# Mutating a minibinder against a thioredoxin family protein

The target is a thioredoxin family protein from Bacillota.

Target sequence: MNLFNKKKETSKNDGSEASCLPKIGGQGTGGSVRIKILGSGCAKCHALEKSVRAALEELHLEAAIDDVTDFSQIAAYGVMTTPALVVDNVVVSYGKVLKTEEAKGLIAAARKKSE

Starting minibinder: SSSSSSALQIRMKRVAVEAFERLKRRYEREGGSPKEFLKESFREYARRMGVDDDYENSDNFKMVEGMNEKELREMIKMLSDILKKNKKELEALQ

The predicted pose of the binder on its target:
């Protein structure tokens, strides 16, 4: 009897959780932060989000992450090259996909200035 | 003085205004493809901001490639309005 453990070859994930859940994982140890990722949701934007989520976990921060895809809103930040990272309303990076270590440094630095 | 802008954000807004205004005046004077104008404007912005020149894989390049002429002209108008607003904001900071 071996049929209920069959791995589904899911080619389709539940996109609704990825697109509209601003909450990150469990509780952080001492802070929260608001993150916006500016861009169309392409592969580069997803890679940036992955690095940012890893950075937030290493910093032990709980974060609200918004994916901003409306070009008029992106342009209003002054951003014309995406993906871009906004930390607590401050644009900290543009036009590149950050590695986890880069995102960690930028997030930590931006929070320190806003305190 | 409602929203604070970082030095980076101020520079980004200034470069966007300067890059697009120069190319927009040429576009309005000489005509041409609205698609090529937008692509050139995004490329010039990226060049001035020191962004990697992989611009053909950029979101903005792909977005423009997928638009028809009506959409492109609407985007040019919307972008011009945003940049005009940003220019006034920059002037108020001086």
């Amino acid at each position: 009897m071996n049929l209920f453990n069959k791995k589904k070859e899911t080619s389709k994930n539940d996109g609704s959780e990825a697109s509209c859940l601003p909450k990150i994982g469990g509780q952080g140890t001492g802070g929260s932060v608001r993150i916006k990722i500016l861009g169309s949701g392409c592969a580069k934007c997803h890679a940036l989000e992955k690095s940012v989520r890893a950075a937030l976990e290493e910093l032990h921060l709980e974060a609200a992450i918004d994916d901003v895809t409306d070009f008029s809103q992106i342009a209003a930040y002054g951003v014309m090259t995406t993906p871009a990272l906004v930390v607590d309303n401050v644009v900290v990076s543009y036009g590149k996909v950050l590695k986890t270590e880069e995102a960690k440094g930028l997030i930590a630095a931006a929070r320190k200035k806003s305190e | 003085s409602s929203s604070s802008s970082s030095a980076l954000q101020i520079r980004m807004k200034r470069v966007a205004v300067e890059a697009f205004e120069r190319l927009k005046r040429r576009y309005e004077r000489e005509g041409g493809s609205p698609k090529e104008f937008l692509k050139e404007s995004f490329r010039e912005y990226a060049r001035r901001m020191g962004v990697d020149d992989d611009y053909e894989n950029s979101d903005n390049f792909k977005m423009v490639e997928g638009m028809n002429e009506k959409e492109l002209r609407e985007m040019i108008k919307m972008l011009s309005d945003i940049l005009k607003k940003n220019k006034k904001e920059l002037e108020a900071l001086q």

All structures and outcomes here are model predictions, and none has been checked by experiment.

## R11->K and F42->Y

The first mutant changed two binder residues: R11, which had no stable target contact, and F42 in helix 2, which rested against the target's F71 and M80. Predicted binding was reduced, so the starting design remained the current lead. Tyrosine kept M80 but lost F71, perhaps because its hydroxyl suited this greasy patch poorly.

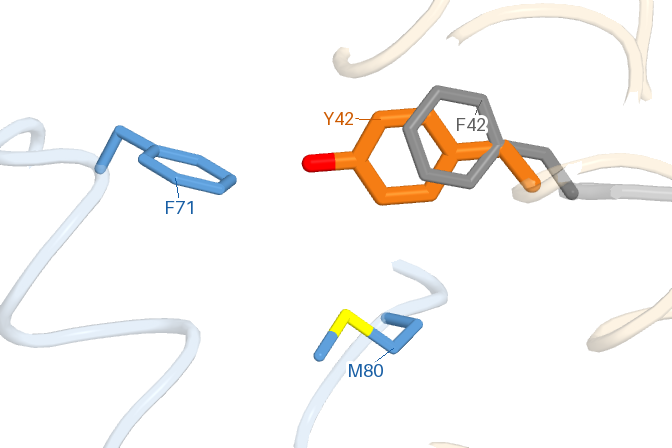
F42->Y beside the target's F71 and M80, with the old side chain gray, the new one orange and target residues blue. Here and below, any dashes link polar atoms that lie close in one sampled model; only those that persist from model to model count as bonds in the text.

## K13->L and M49->V

K13 in helix 1 lay against the target's Y77 and G78, while M49 in helix 2 touched its Y94 and made a backbone hydrogen bond to it. The modelled interface deteriorated sharply, and both mutations were dropped. The Y77 contact and the hydrogen bond disappeared, possibly because the shorter, branched replacements lacked reach.

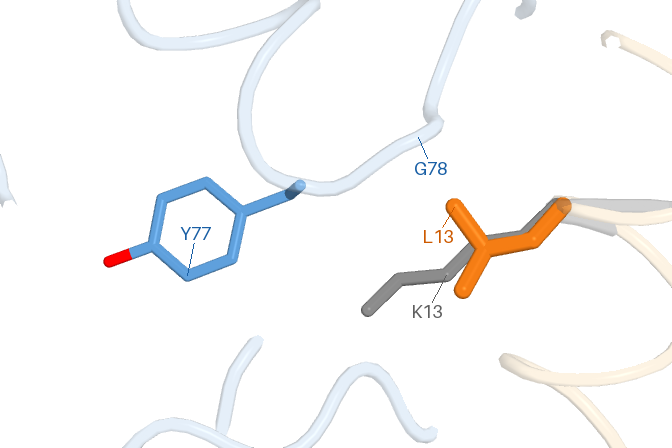
K13->L near the target's Y77 and G78, with the old binder overlaid on the new pose.

## M12->R, K77->R and L83->M

M12 in helix 1 covered the target's G78, V79, V91 and Y94. In helix 4, K77 had no steady contact and L83 met the target's M80. This mutant was a far poorer predicted binder and was discarded. It had no reliable pose, leaving no contacts to show which mutation mattered.

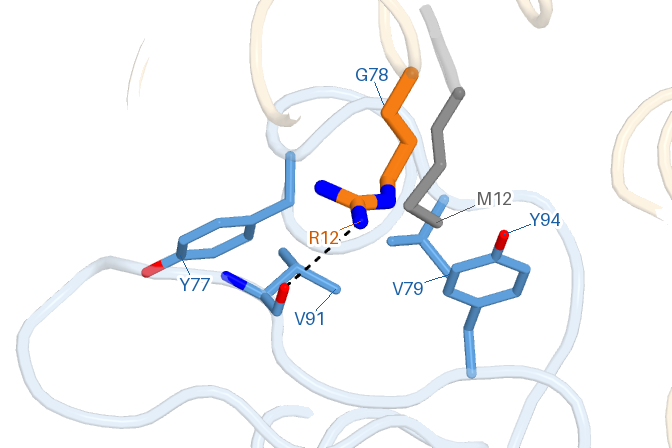
M12->R with the target's Y77, G78, V79, V91 and Y94.

## A16->G, F20->W and F42->H

A16 in helix 1 shared the target's M80 with F42, which also touched F71; F20 had no lasting contact. The mutant was predicted to bind worse and was set aside. Histidine met the target's T81 instead, and binder positions 16, 42 and 79 all lost M80, suggesting a weakened hydrophobic cluster.

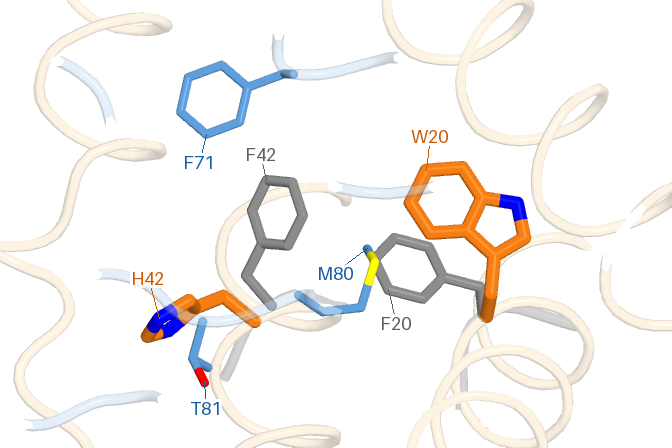
F42->H and F20->W with the target's F71, M80 and T81.

## M12->I and D53->E

M12 spanned the target's G78, V79, V91 and Y94, whereas loop residue D53 had no steady partner. Predicted binding was essentially unchanged, and the lead stayed. Isoleucine kept all four contacts, so another hydrophobic side chain apparently served, although the binder's L8 lost the target's Y94.

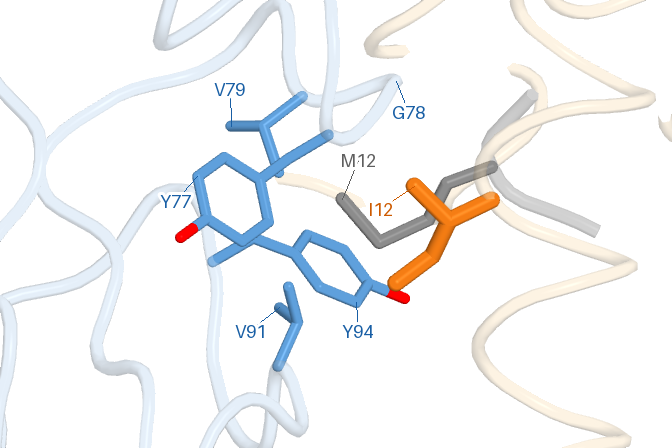
M12->I among the target's Y77, G78, V79, V91 and Y94.

## L8->Q, D59->Q and M78->H

L8 in helix 1 touched the target's Y94. D59 in helix 3 hydrogen-bonded to its S40 and T82, and M78 in helix 4 leaned on its F71 and S72. Predicted binding fell steeply, and none was kept. Q8 lost contact, Q59 retained only the target's C42, and H78 just grazed S72. Losses at three separate sites probably added up.

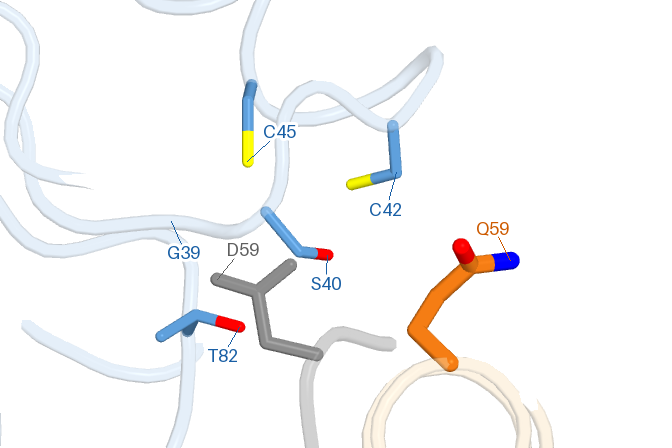
D59->Q near the target's G39, S40, C42, C45 and T82.

## S6->M, Q9->L and N86->Q

In helix 1, S6 brushed the target's V90 and V91, and Q9 touched V91 and hydrogen-bonded to its Y77 backbone. N86 in helix 4 skimmed the target's A75, A76 and G78. The result was a poorer predicted binder, also dropped. Q86 gained hydrogen bonds to the A75 and A76 backbones, but leucine's side chain could not replace Q9's bond, which may have mattered more.

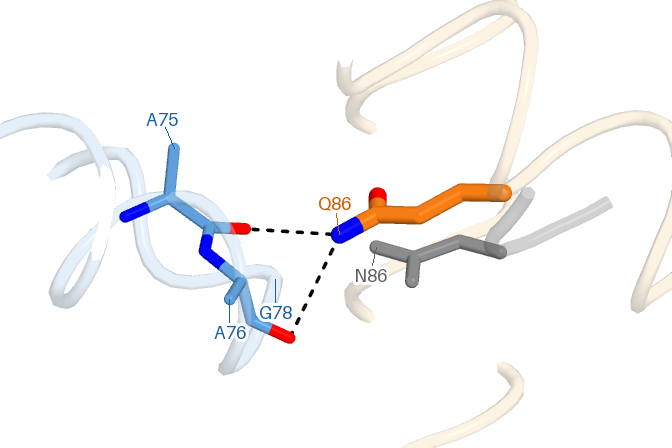
N86->Q beside the target's A75, A76 and G78.

## M12->R, E65->N and I82->V

M12 sat on the target's G78, V79, V91 and Y94, and I82 in helix 4 on its S72 and A75; E65 had no stable contact. The modelled interface improved, making this mutant the current lead.

R12 lost V79 but hydrogen-bonded to the target's Y77 backbone, and V82 added A76. The binder's Q9 and N86 gained bonds to the target backbone, perhaps outweighing those lost by M49 and D59. Arginine at 12 was evidently tolerable, despite the earlier mutant that carried it.

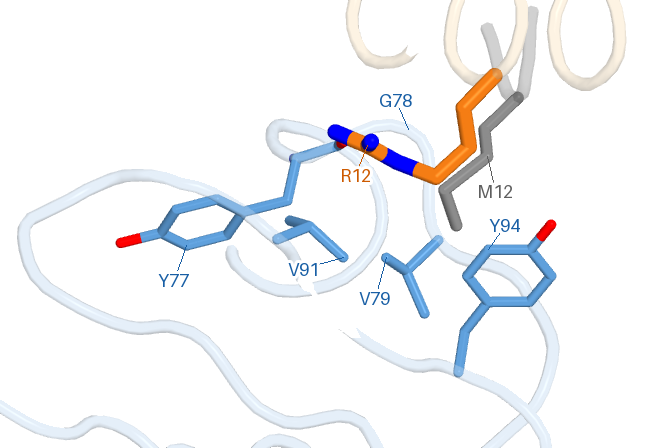
M12->R against the target's Y77, G78, V79, V91 and Y94.

## K13->M and Y45->L

K13 touched the target's Y77. Y45 in helix 2 hydrogen-bonded to the target's G78 backbone and lay across V79, M80 and T81. The mutant was predicted to bind much worse and was abandoned. No dependable pose emerged; losing tyrosine's ring and hydroxyl is a plausible cause, though K13->M may have contributed.

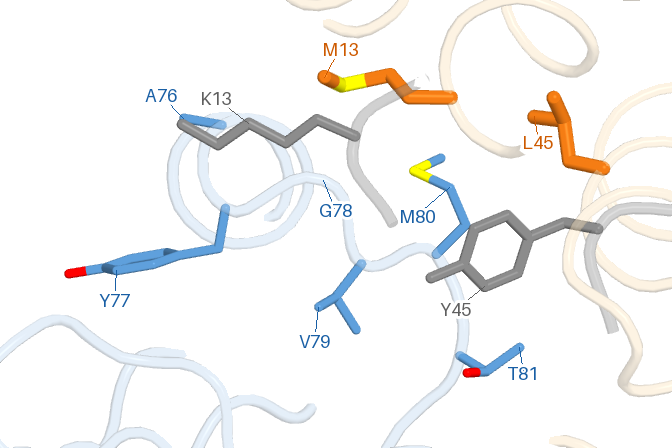
Y45->L and K13->M along the target's A76, Y77, G78, V79, M80 and T81.

## K35->R, D53->E and N86->L

Neither K35 nor D53 had a steady contact, while N86 hydrogen-bonded to the target's A75 and A76 backbones. Predicted binding was improved, and all three entered the current lead. L86 gave up those bonds and, like E53, touched the target only lightly, so the contacts do not explain the gain.

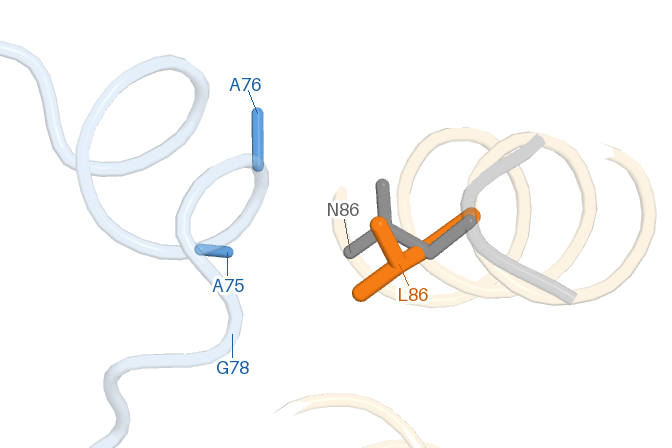
N86->L next to the target's A75, A76 and G78.

## Y45->E and L86->I

Y45 covered the target's loop from G78 to T81, and L86 grazed its A75, A76 and G78. The modelled interface deteriorated badly, so the lead stood. I86 settled on A76. E45 hydrogen-bonded to M80 and T81 but lost G78 and V79, suggesting that new polar bonds could not replace a broad aromatic ring.

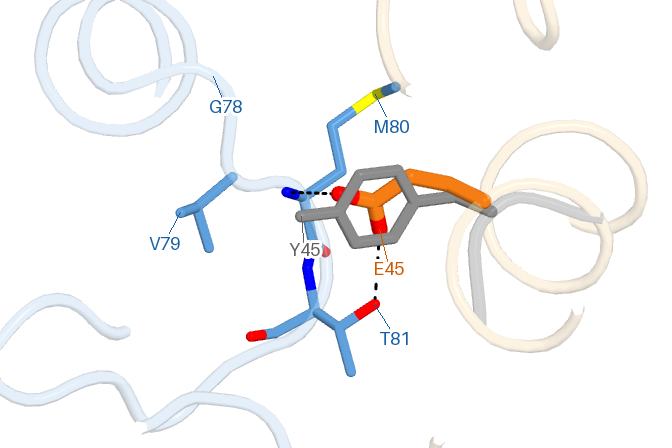
Y45->E beside the target's G78, V79, M80 and T81.

## F37->M and L83->M

F37 in helix 2 had no stable contact, and L83 by now only skimmed the target's A75 and M80. This mutant was a better predicted binder and became the current lead. M83 packed against M80, and the binder's L86 against the target's A76. Flexible methionine may have fitted more snugly, though an indirect effect of M37 remains possible.

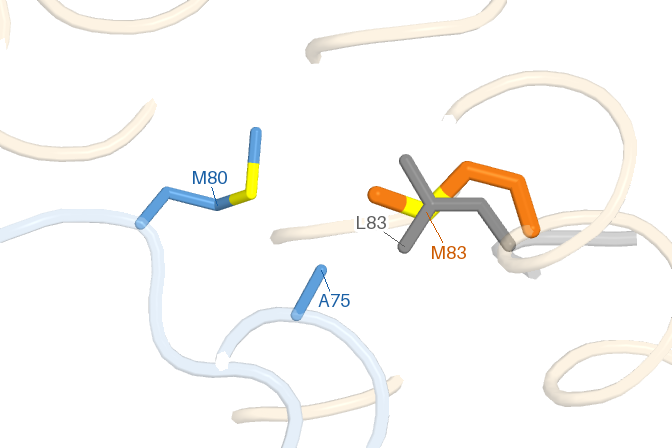
L83->M near the target's A75 and M80.

## M49->I and N60->H

M49 rested on the target's Y94; N60 in helix 3 touched its F71 and hydrogen-bonded to the M80 backbone. Predicted binding was reduced, and neither was retained. H60 actually added T81 and T82, and I49 kept Y94, but the binder's V51 lost the target's G95. Branching at 49 may have disturbed the neighboring loop.

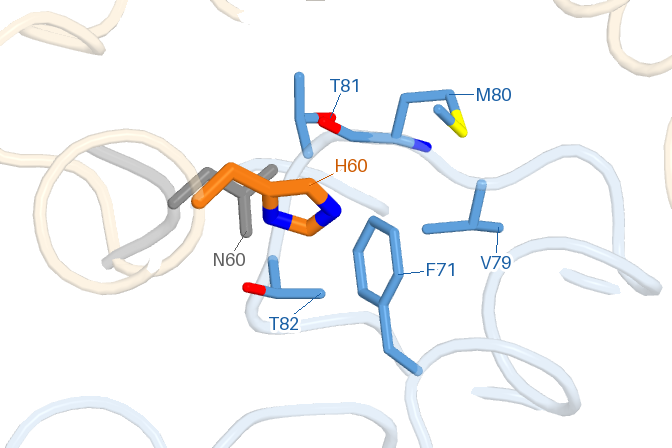
N60->H with the target's F71, V79, M80, T81 and T82.

## A46->F, E53->D and S58->A

All three made only glancing target contacts: A46 in helix 2 with T81, loop residue E53 with T81 and G95, and loop residue S58 with K44. The mutant was predicted to bind worse and was dropped. F46 pressed on T81, while D53 lost it and A58 lost K44. These small shifts offer no clear explanation.

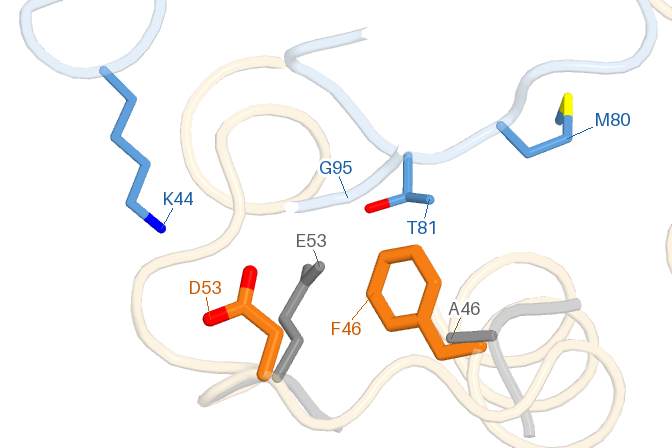
A46->F and E53->D near the target's K44, M80, T81 and G95.

## R12->L and N60->Q

R12 hydrogen-bonded to the target's Y77 backbone and lay on G78, V91 and Y94. N60 touched the target's F71 and bonded to its M80 backbone. The modelled interface improved, and both joined the current lead.

L12 kept the packing without the bond. The longer Q60 packed against M80 and T81 and hydrogen-bonded to both the backbone and side chain of T82. The binder's A16 regained M80, and M49 its bond to Y94. Either mutation, or both, could have tightened the fit.

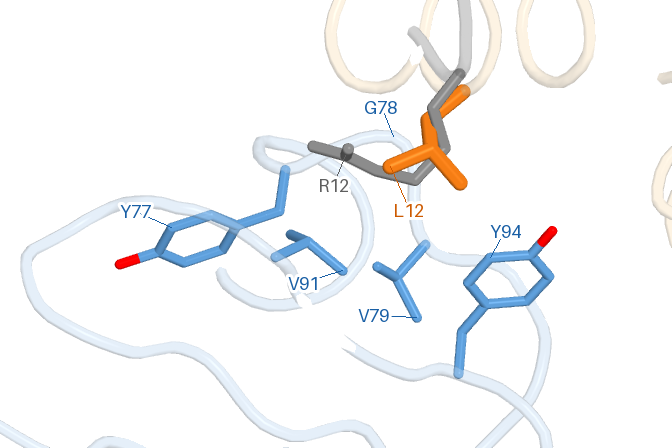
R12->L amid the target's Y77, G78, V79, V91 and Y94.

## F42->I and M49->I

F42 bridged the target's F71 and M80, and M49 touched and hydrogen-bonded to its Y94. Predicted binding declined, leaving the lead in place. I42 reached only F71 and I49 lost the bond, while the binder's Q9 let go of the target's V91. Isoleucine was probably too short at one or both sites.

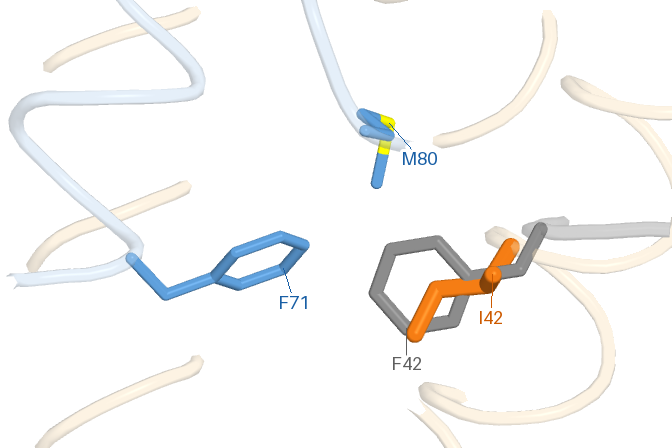
F42->I beside the target's F71 and M80.

## L8->F and F42->Y

L8 only brushed the target's V91 and Y94, while F42 contacted its F71 and M80. This was a poorer predicted binder and was not kept. F8 reached Y94, but Y42 again lost F71, and the binder's A16 and Q60 lost M80. The hydroxyl may have unsettled that cluster.

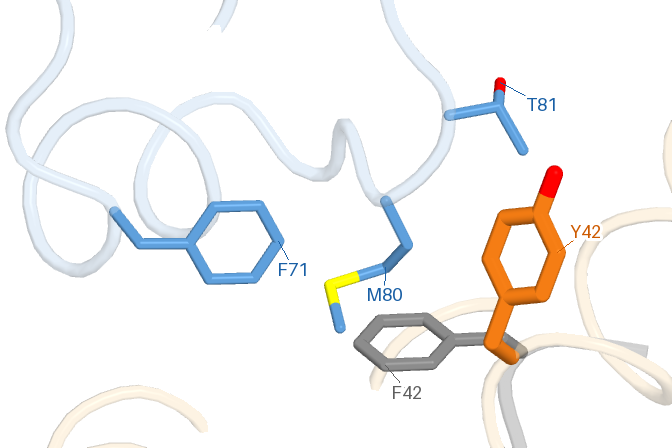
F42->Y with the target's F71, M80 and T81.

## The final design

The best design overall was the R12->L and N60->Q mutant, predicted to bind far better than the start, with a confidently modelled interface. Its net mutations were M12->L, K35->R, F37->M, D53->E, N60->Q, E65->N, I82->V, L83->M and N86->L.

Final sequence: SSSSSSALQIRLKRVAVEAFERLKRRYEREGGSPREMLKESFREYARRMGVDEDYENSDQFKMVNGMNEKELREMIKMLSDVMKKLKKELEALQ

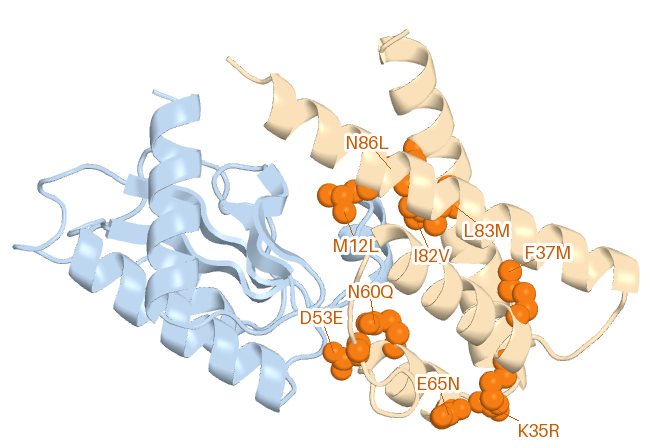
The final complex, with the target pale blue, the binder pale orange and side chains that differ from the start as orange spheres.

## What this target wants

The predictions favor a hydrophobic cluster around the target's F71 and M80, built from the binder's A16, F42, M63, M75, M78, L79 and M83. Phenylalanine was the only residue tried at 42 that touched both. Beside it, binder Y45 supplies a ring and a hydrogen bond to the target's G78 to T81 loop.

On the target's V91 and Y94 strand, the models favor packing from binder position 12, where leucine, isoleucine and arginine were all accommodated, and an unbranched methionine at 49. The binder's V82 and L86 offer compact hydrophobic cover for the target's A75 and A76. Polar binder residues complete the interface: Q9 bonds to the V91 backbone, K13 leans on Y77, E53 forms a salt bridge with K44, and Q60 bonds to T82.

The predictions argue against replacing the binder's K13, F42, Y45 or M49, or trading Q9 for a hydrophobic residue, although each was changed only alongside other mutations. They also caution against simply adding contacts, since several mutants gained some and still modelled worse.